# A minibinder for cyclic pyranopterin monophosphate synthase

A phenylalanine projects from a helix of bacterial cyclic pyranopterin monophosphate synthase, forming with two isoleucines a nonpolar patch bordered by lysines and acidic residues. This surface is the target of a 71-residue, three-helix minibinder. Every structure and change in binding described here is a computational prediction, not an observation.

Target sequence: MKMIDVSAKKITEREAIAEGEIYLKSEVIGLIQEKKIPKGDVLEAAKIAGIFAAKKTPEIIPLCHPIPIESAELEFYLEKDKIRIVSAIKGSAKTGFEMEALSAVMCAALTIYDMCKPLDKDMVISGIKLLKKTGGKSGTYVRSSNIKNKISK

Starting binder sequence: GMSPAEEEAAMEIVRAQFKAVVEKYFTPKDAKELVEALEKLQKSARENPHQIPVFLKFGRGLIALVANSPQ

The two are predicted to dock like this:
């Protein structure tokens, strides 16, 4: 199996958005929100790790092309029994940023796992998926099951 | 162990080295966000000294990761 040949592709503005979840005890989520986790500020550490992972993706995922990231953002949504993680990666490149967006979510989740494992032995990382990508020749992709939908959608 | 002054000096060295490295390898927007995030970790460690070894290990690891990256 070989890397996709992109030599004839044009550089376009591209964005990829990915999501994932980490399930953990609600009391540990409370400690994260209050910045009381013994190892330090979990969400800030996870943000740094996610941005670094996005940058390092072509060194980790063997068939990815090295492409320049112009913006990497992570958002964290604390819920009762999980933290939902959303990444958005943007740049001008010949191929998309979906692997970078997925890697950012994974490494942010792993950082939360690592910092919280003394307090919760049963955490689960799940639901890592691409939500959206734009700027490719085939147009915009949006995951059809990404739903906070009301009846009007 | 390290004195409080030595701990603060070590953390400041890490912050400055991290800033220099990320400003070289990331866009200005992302570098600013990374530095601000690390500074929040540093502030947390100042308020909770048991976090200082964790901060130093985390920051030094990130610096090494970028310093060894291909261009």
């Amino acid at each position: 199996m070989k890397m996709i040949d992109v030599s004839a592709k044009k550089i376009t503005e591209r964005e990829a958005i990915a999501e994932g979840e980490i399930y953990l005890k609600s009391e540990v989520i409370g400690l994260i929100q209050e910045k009381k986790i013994p190892k330090g500020d979990v969400l800030e550490a996870a943000k740094i790790a996610g941005i670094f992972a996005a940058k390092k993706t072509p060194e980790i995922i063997p068939l990815c092309h090295p492409i320049p990231i112009e913006s990497a953002e992570l958002e964290f949504y604390l819920e009762k029994d999980k933290i939902r993680i959303v990444s958005a990666i943007k740049g001008s490149a010949k191929t998309g940023f979906e692997m970078e967006a997925l890697s950012a979510v994974m490494c942010a989740a792993l950082t939360i796992y690592d910092m919280c494992k003394p307090l919760d032995k049963d955490m689960v990382i799940s639901g890592i998926k691409l939500l959206k990508k734009t700027g490719g020749k085939s147009g915009t992709y949006v995951r059809s099951s990404n739903i906070k939908n009301k009846i009007s959608k | 162990g390290m004195s409080p002054a030595e701990e603060e000096a070590a953390m400041e060295i890490v912050r400055a080295q991290f800033k220099a490295v990320v400003e070289k390898y990331f866009t200005p927007k992302d570098a600013k966000e990374l530095v601000e995030a690390l500074e929040k970790l540093q502030k947390s460690a100042r308020e909770n000294p048991h976090q200082i070894p964790v901060f130093l290990k985390f920051g030094r690891g990130l610096i090494a990761l970028v310093a060894n990256s291909p261009q």

The phenylalanine is target F52, and the isoleucines are target I48 and I51. In the starting design, binder residues from all three helices and one loop gather over them. Each step applies one or more swaps to the best design so far, and swaps always name binder residues.

Step 1. As far as binding the target goes, V54L/L62H is predicted to be strongly detrimental, and the starting design stays. In binder helix 3, V54 lies against target K39, and L62 against target I48 and F52. The variant cannot be placed on the target with confidence. A polar histidine on the nonpolar patch is a plausible cause, but its effect cannot be separated from that of the larger leucine.

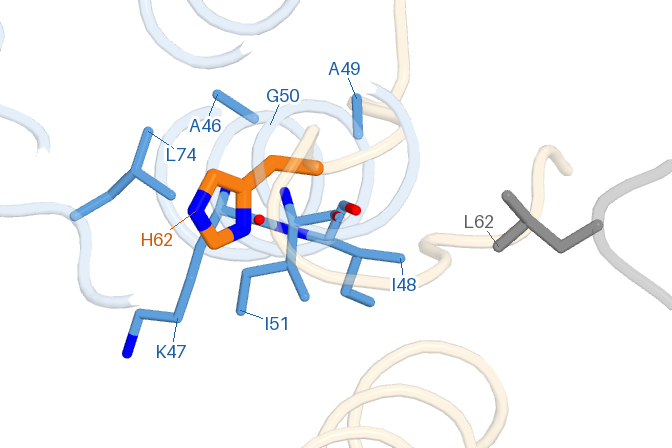
L62H, with the variant laid onto the earlier design's pose, shows the old side chain in gray, the new one in orange and target residues including K47, I48 and I51 in blue. In every panel, a dashed line is a polar contact in that particular model; only those that persist from model to model count as bonds in the text.

Step 2. The D30M variant is a keeper, predicted to bind the target far better. In binder helix 2, D30 rests on target S71 and A72 and hydrogen-bonds to the A72 backbone. Methionine gives up that bond and lies along target I69, E70 and S71. Binder K29 loses a hydrogen bond to target S71, while binder E33 loses its salt bridge with target K47 and sits near the like-charged target E73. The new packing may outweigh these polar costs in this particular setting.

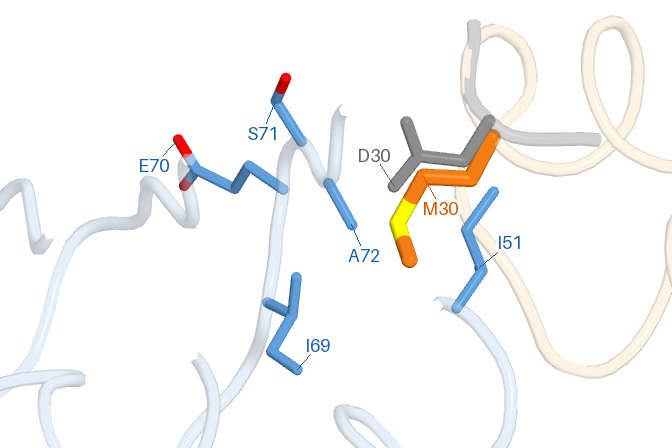
D30M is shown with target I51, I69, E70, S71 and A72.

Step 3. The modelled complex with the V54S/L62A variant is tighter than that of the best design so far, and both swaps are carried forward. Binder S54 still touches target K39, while binder A62 keeps target F52 but no longer reaches I48. Binder F18 now meets that isoleucine, and binder Q51 gains a hydrogen bond to the target K35 backbone, although the salt bridge from binder K40 to target E44 is among the losses. Smaller side chains may let their neighbors settle differently, but neither swap can be credited alone.

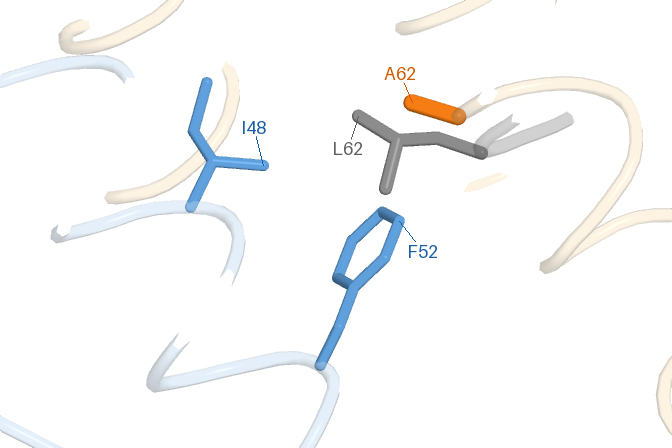
L62A is shown with target I48 and F52.

Step 4. Set against the best design so far, V66M comes out about equivalent in predicted binding and is not kept. Valine and methionine both contact target F52 from binder helix 3. The salt bridge between binder K40 and target E44 returns while binder Q51 loses its bond to target K35, so gains and losses may roughly cancel.

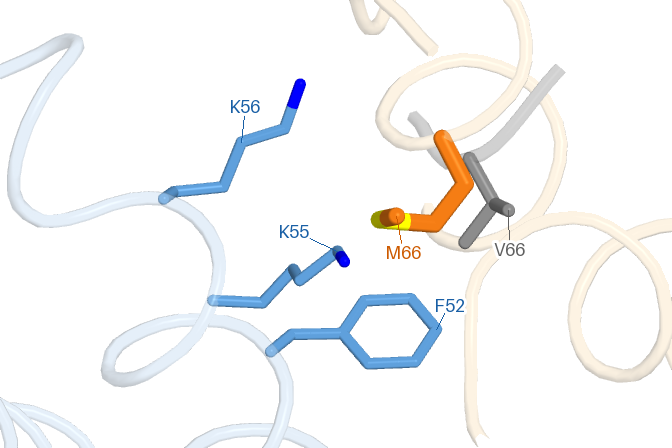
V66M appears beside target F52, K55 and K56.

Step 5. For binding to the target, L41M is predicted to be beneficial, and it joins the design. From binder helix 2, leucine touches target D41, E44 and A45, whereas methionine touches only the last two. A flexible, unbranched chain may fit more comfortably beside these acidic residues, though the contacts alone do not explain the gain.

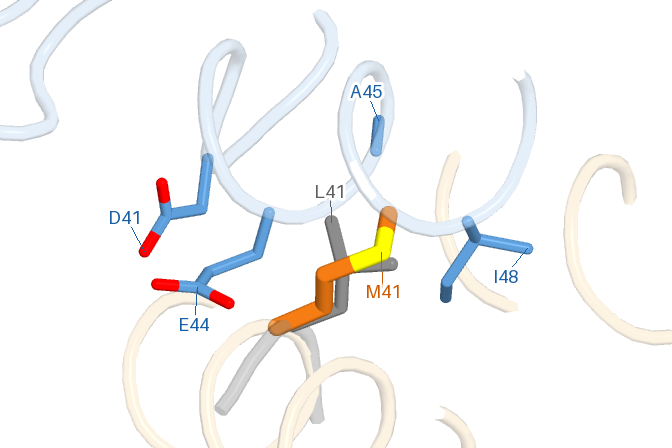
L41M is shown with target D41, E44, A45 and I48.

Step 6. The M30H variant is dropped, as it is expected to bind the target worse. Histidine keeps contact with target I69 and S71 and hydrogen-bonds to the A72 backbone, but leaves E70. Binder T27 also loses its packing and hydrogen bond with target E70. The new bond apparently does not repay the disturbance to the adjoining binder loop.

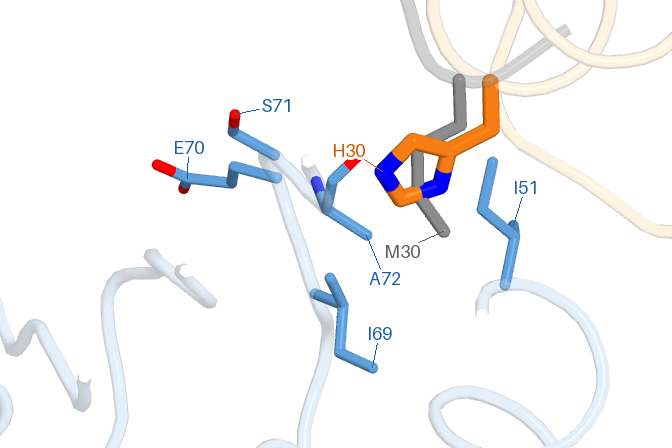
M30H appears with target I51, I69, E70, S71 and A72.

Step 7. The complex with the I13E variant is computed to be about as tight as that of the best design so far, which stands. Neither side chain at this helix 1 position makes lasting contact with the target, which probably explains why even a new charge matters so little.

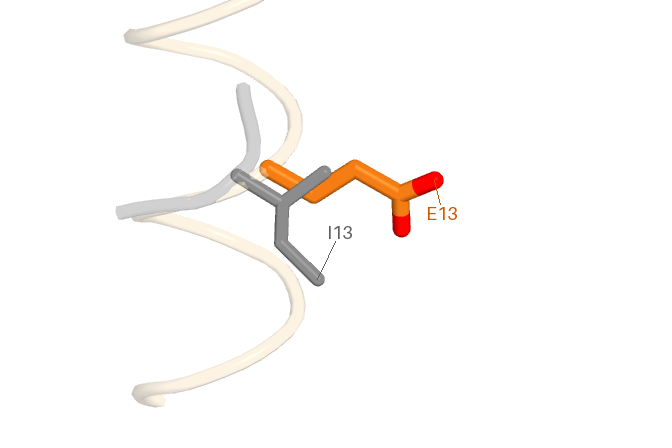
I13E is shown with no target residue near enough to be drawn.

Step 8. Compared with the best design so far, S44W is far worse in predicted binding and is rejected. Serine in binder helix 2 only grazes target K35 and D41. Tryptophan packs against both, but binder Q51 loses its hydrogen bond to the target K35 backbone. The bulky ring may crowd this charged loop, so added contact need not be favorable contact.

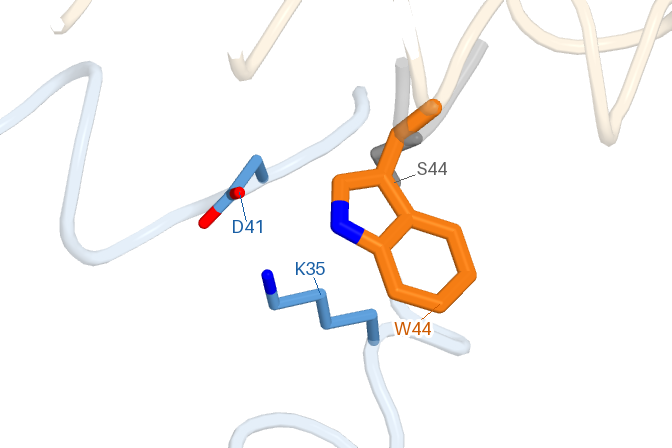
S44W is shown with target K35 and D41.

Step 9. Where binding is concerned, S44Q/H50W is predicted to be strongly detrimental, and neither swap is kept. Binder S44 lightly touches target K35 and D41, and binder H50, in helix 3, brushes target P38. No reliable placement emerges for the variant. Two enlarged side chains may be too much for the same target loop, but the blame cannot be divided.

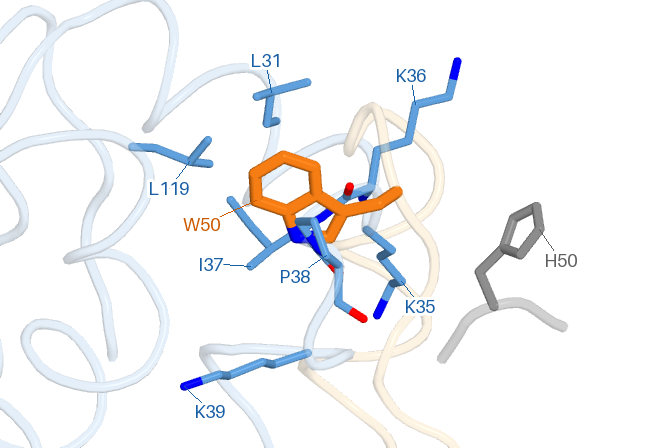
H50W, with the variant laid onto the earlier design's pose, is shown near target residues including K35, K36, I37, P38 and K39.

Step 10. The F58V variant is one to drop, with weaker predicted binding. From binder helix 3, the phenyl ring covers target A45 and I48, while valine has no stable contact. Binder F18 also loses target I48 and F52, and the binder L65 backbone loses its bond to target K56. The ring seems both to fill space and to support other contacts.

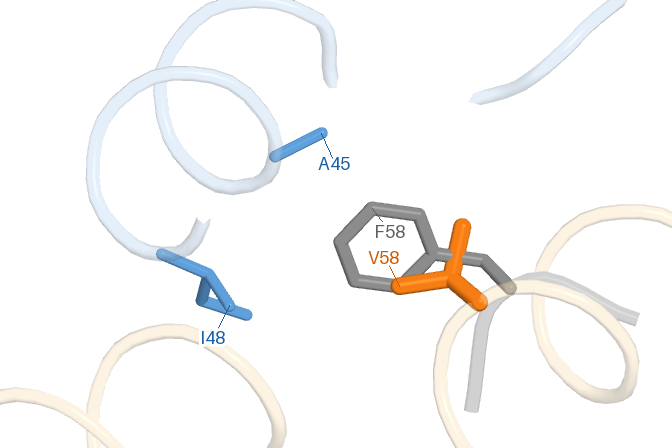
F58V appears with target A45 and I48.

Step 11. The modelled complex with the M30Y/L34T variant is far less tight than that of the best design so far, and the pair is discarded. Tyrosine trades methionine's contacts with target E70 and S71 for I51 and A72, and hydrogen-bonds to the I51 backbone. One turn along helix 2, binder L34 packs against target I48, I51 and F52, which threonine hardly reaches. Losing that central leucine is a likely cost, although neither swap is tested alone.

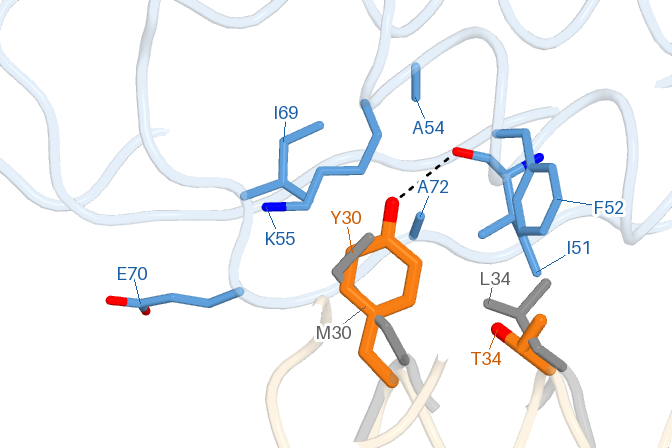
M30Y/L34T is shown with target residues including I51, F52, I69 and A72.

Step 12. Against the best design so far, M30D is about equivalent in predicted binding, so methionine stays. Aspartate gives up target I69 and E70 but recovers its bond to the A72 backbone, and binder K29 again bonds to target S71. The contacts do not explain why reversing the large gain of step 2 costs so little. The binder has since changed at positions 41, 54 and 62, which suggests that methionine's advantage depends on its context.

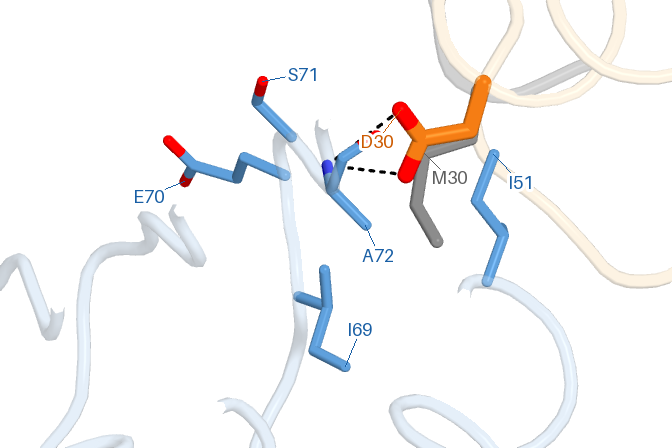
M30D appears beside target I51, I69, E70, S71 and A72.

Step 13. In its predicted effect on binding, L65S is strongly detrimental and is not adopted. The hydrogen bond from this helix 3 position to target K56 uses the binder backbone and survives. Elsewhere, binder Y25 loses packing on target K55, and binder K29 on target S71. These changes hardly account for so large a penalty, and leucine may instead help hold the binder's own helices together.

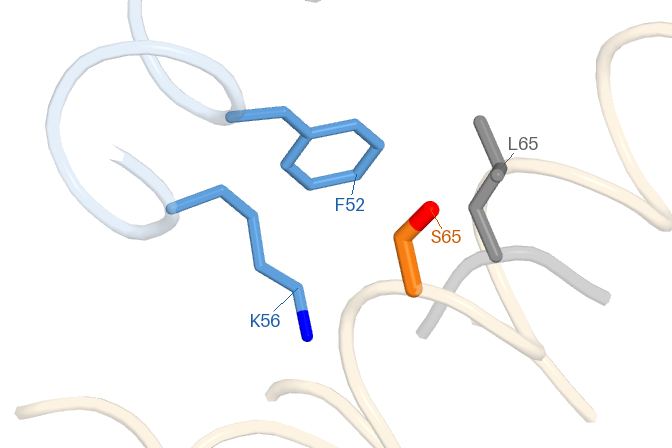
L65S is shown with target F52 and K56.

Step 14. The V66G variant is dropped, being predicted to bind far worse. Valine rests on target F52, whereas the glycine variant yields no trustworthy bound arrangement. Since methionine is tolerated here, the position appears to need nonpolar bulk more than one exact shape. Glycine supplies none and may also loosen the end of helix 3.

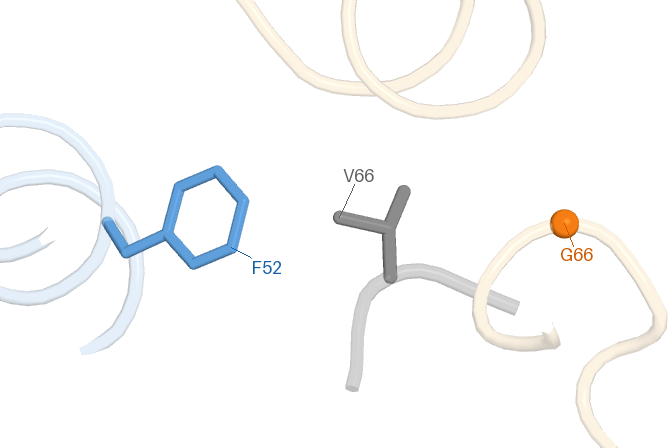
V66G, with the variant laid onto the earlier design's pose, is shown beside target F52.

Step 15. The complex with the F26L variant is predicted to be far weaker than that of the best design so far, so phenylalanine stays. From the loop after binder helix 1, its ring contacts target I51, F52 and K55. Leucine holds none of these, the binder shifts on the target, and binder Y25 loses its packing and backbone hydrogen bond with target K55. Nonpolar character alone seems insufficient without the ring's reach and shape.

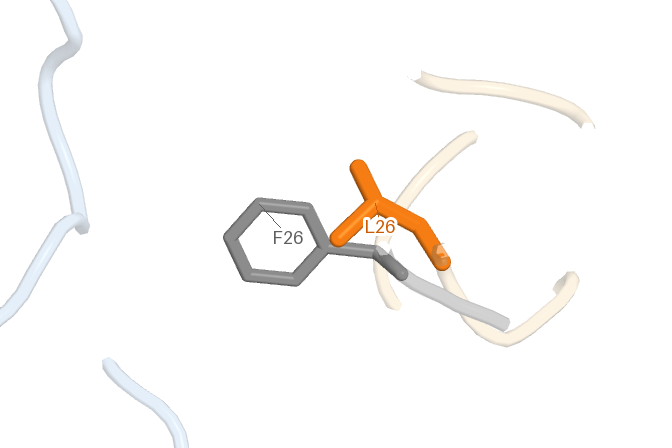
F26L is shown with the old binder laid onto the new pose and no target residue close enough to be drawn.

Step 16. Relative to the best design so far, S44N is about equivalent in computed binding and is not retained. Where serine only skims the target loop, asparagine packs against target K35 and hydrogen-bonds to its backbone. A modest polar group seems to fit better than tryptophan, but the new bond may merely replace one with water.

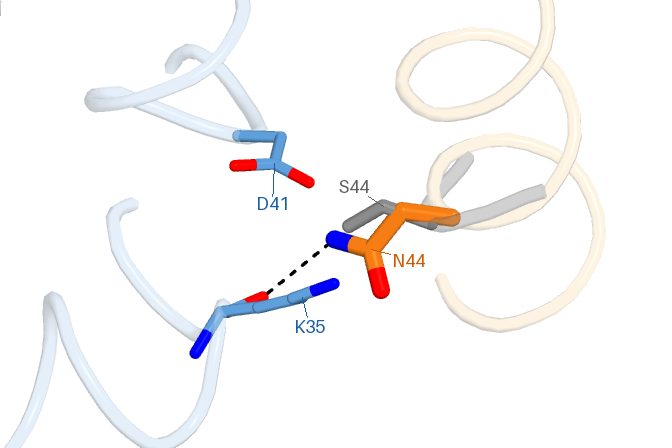
S44N appears with target K35 and D41.

Step 17. As for binding the target, A37V/Q51Y is predicted to be strongly detrimental and is set aside. In binder helix 2, valine touches target E44 and I48, as alanine does. In helix 3, tyrosine keeps glutamine's bonds to the target K35 and I37 backbones and adds packing on I37 and P38. Two further hydrogen bonds form elsewhere, while binder K40 leaves target E44. These mostly added contacts do not explain the result, though either larger residue could introduce strain.

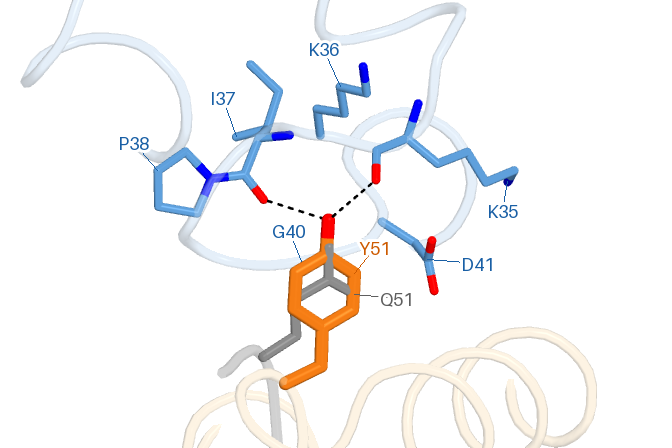
Q51Y is shown with target K35, K36, I37, P38, G40 and D41.

The best design overall is that of step 5, carrying D30M/L41M/V54S/L62A. It is predicted to bind far better than the starting design, and its interface is modelled with confidence.

Final binder sequence: GMSPAEEEAAMEIVRAQFKAVVEKYFTPKMAKELVEALEKMQKSARENPHQIPSFLKFGRGAIALVANSPQ

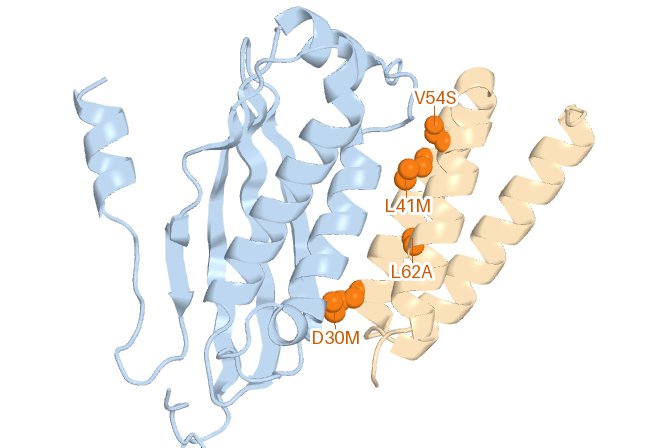
The whole final complex shows the target in pale blue and the binder in pale orange, with the side chains that differ from the start as orange spheres.

The predictions favor, above all, a close nonpolar cover over target I48, I51 and F52. In the binder, this means aromatic rings at F26 and F58, valine or methionine at position 66, and probably leucine at 34, with F18 and L38 completing the cover. Binder L65 is strongly preferred to serine, even though its bond to the target comes from the backbone.

Around that center, the predictions favor methionine at binder position 41 and the small pair S54 and A62. Binder position 30 accepts methionine or aspartate in the final setting, with histidine less suitable, and position 44 accepts serine or asparagine. They disfavor shrinking the binder's F26, F58, L65 or V66, placing tryptophan at 44, and the paired swaps that add bulk facing the target loop from K35 to D41. An extra hydrogen bond at the rim is no assurance of better predicted binding.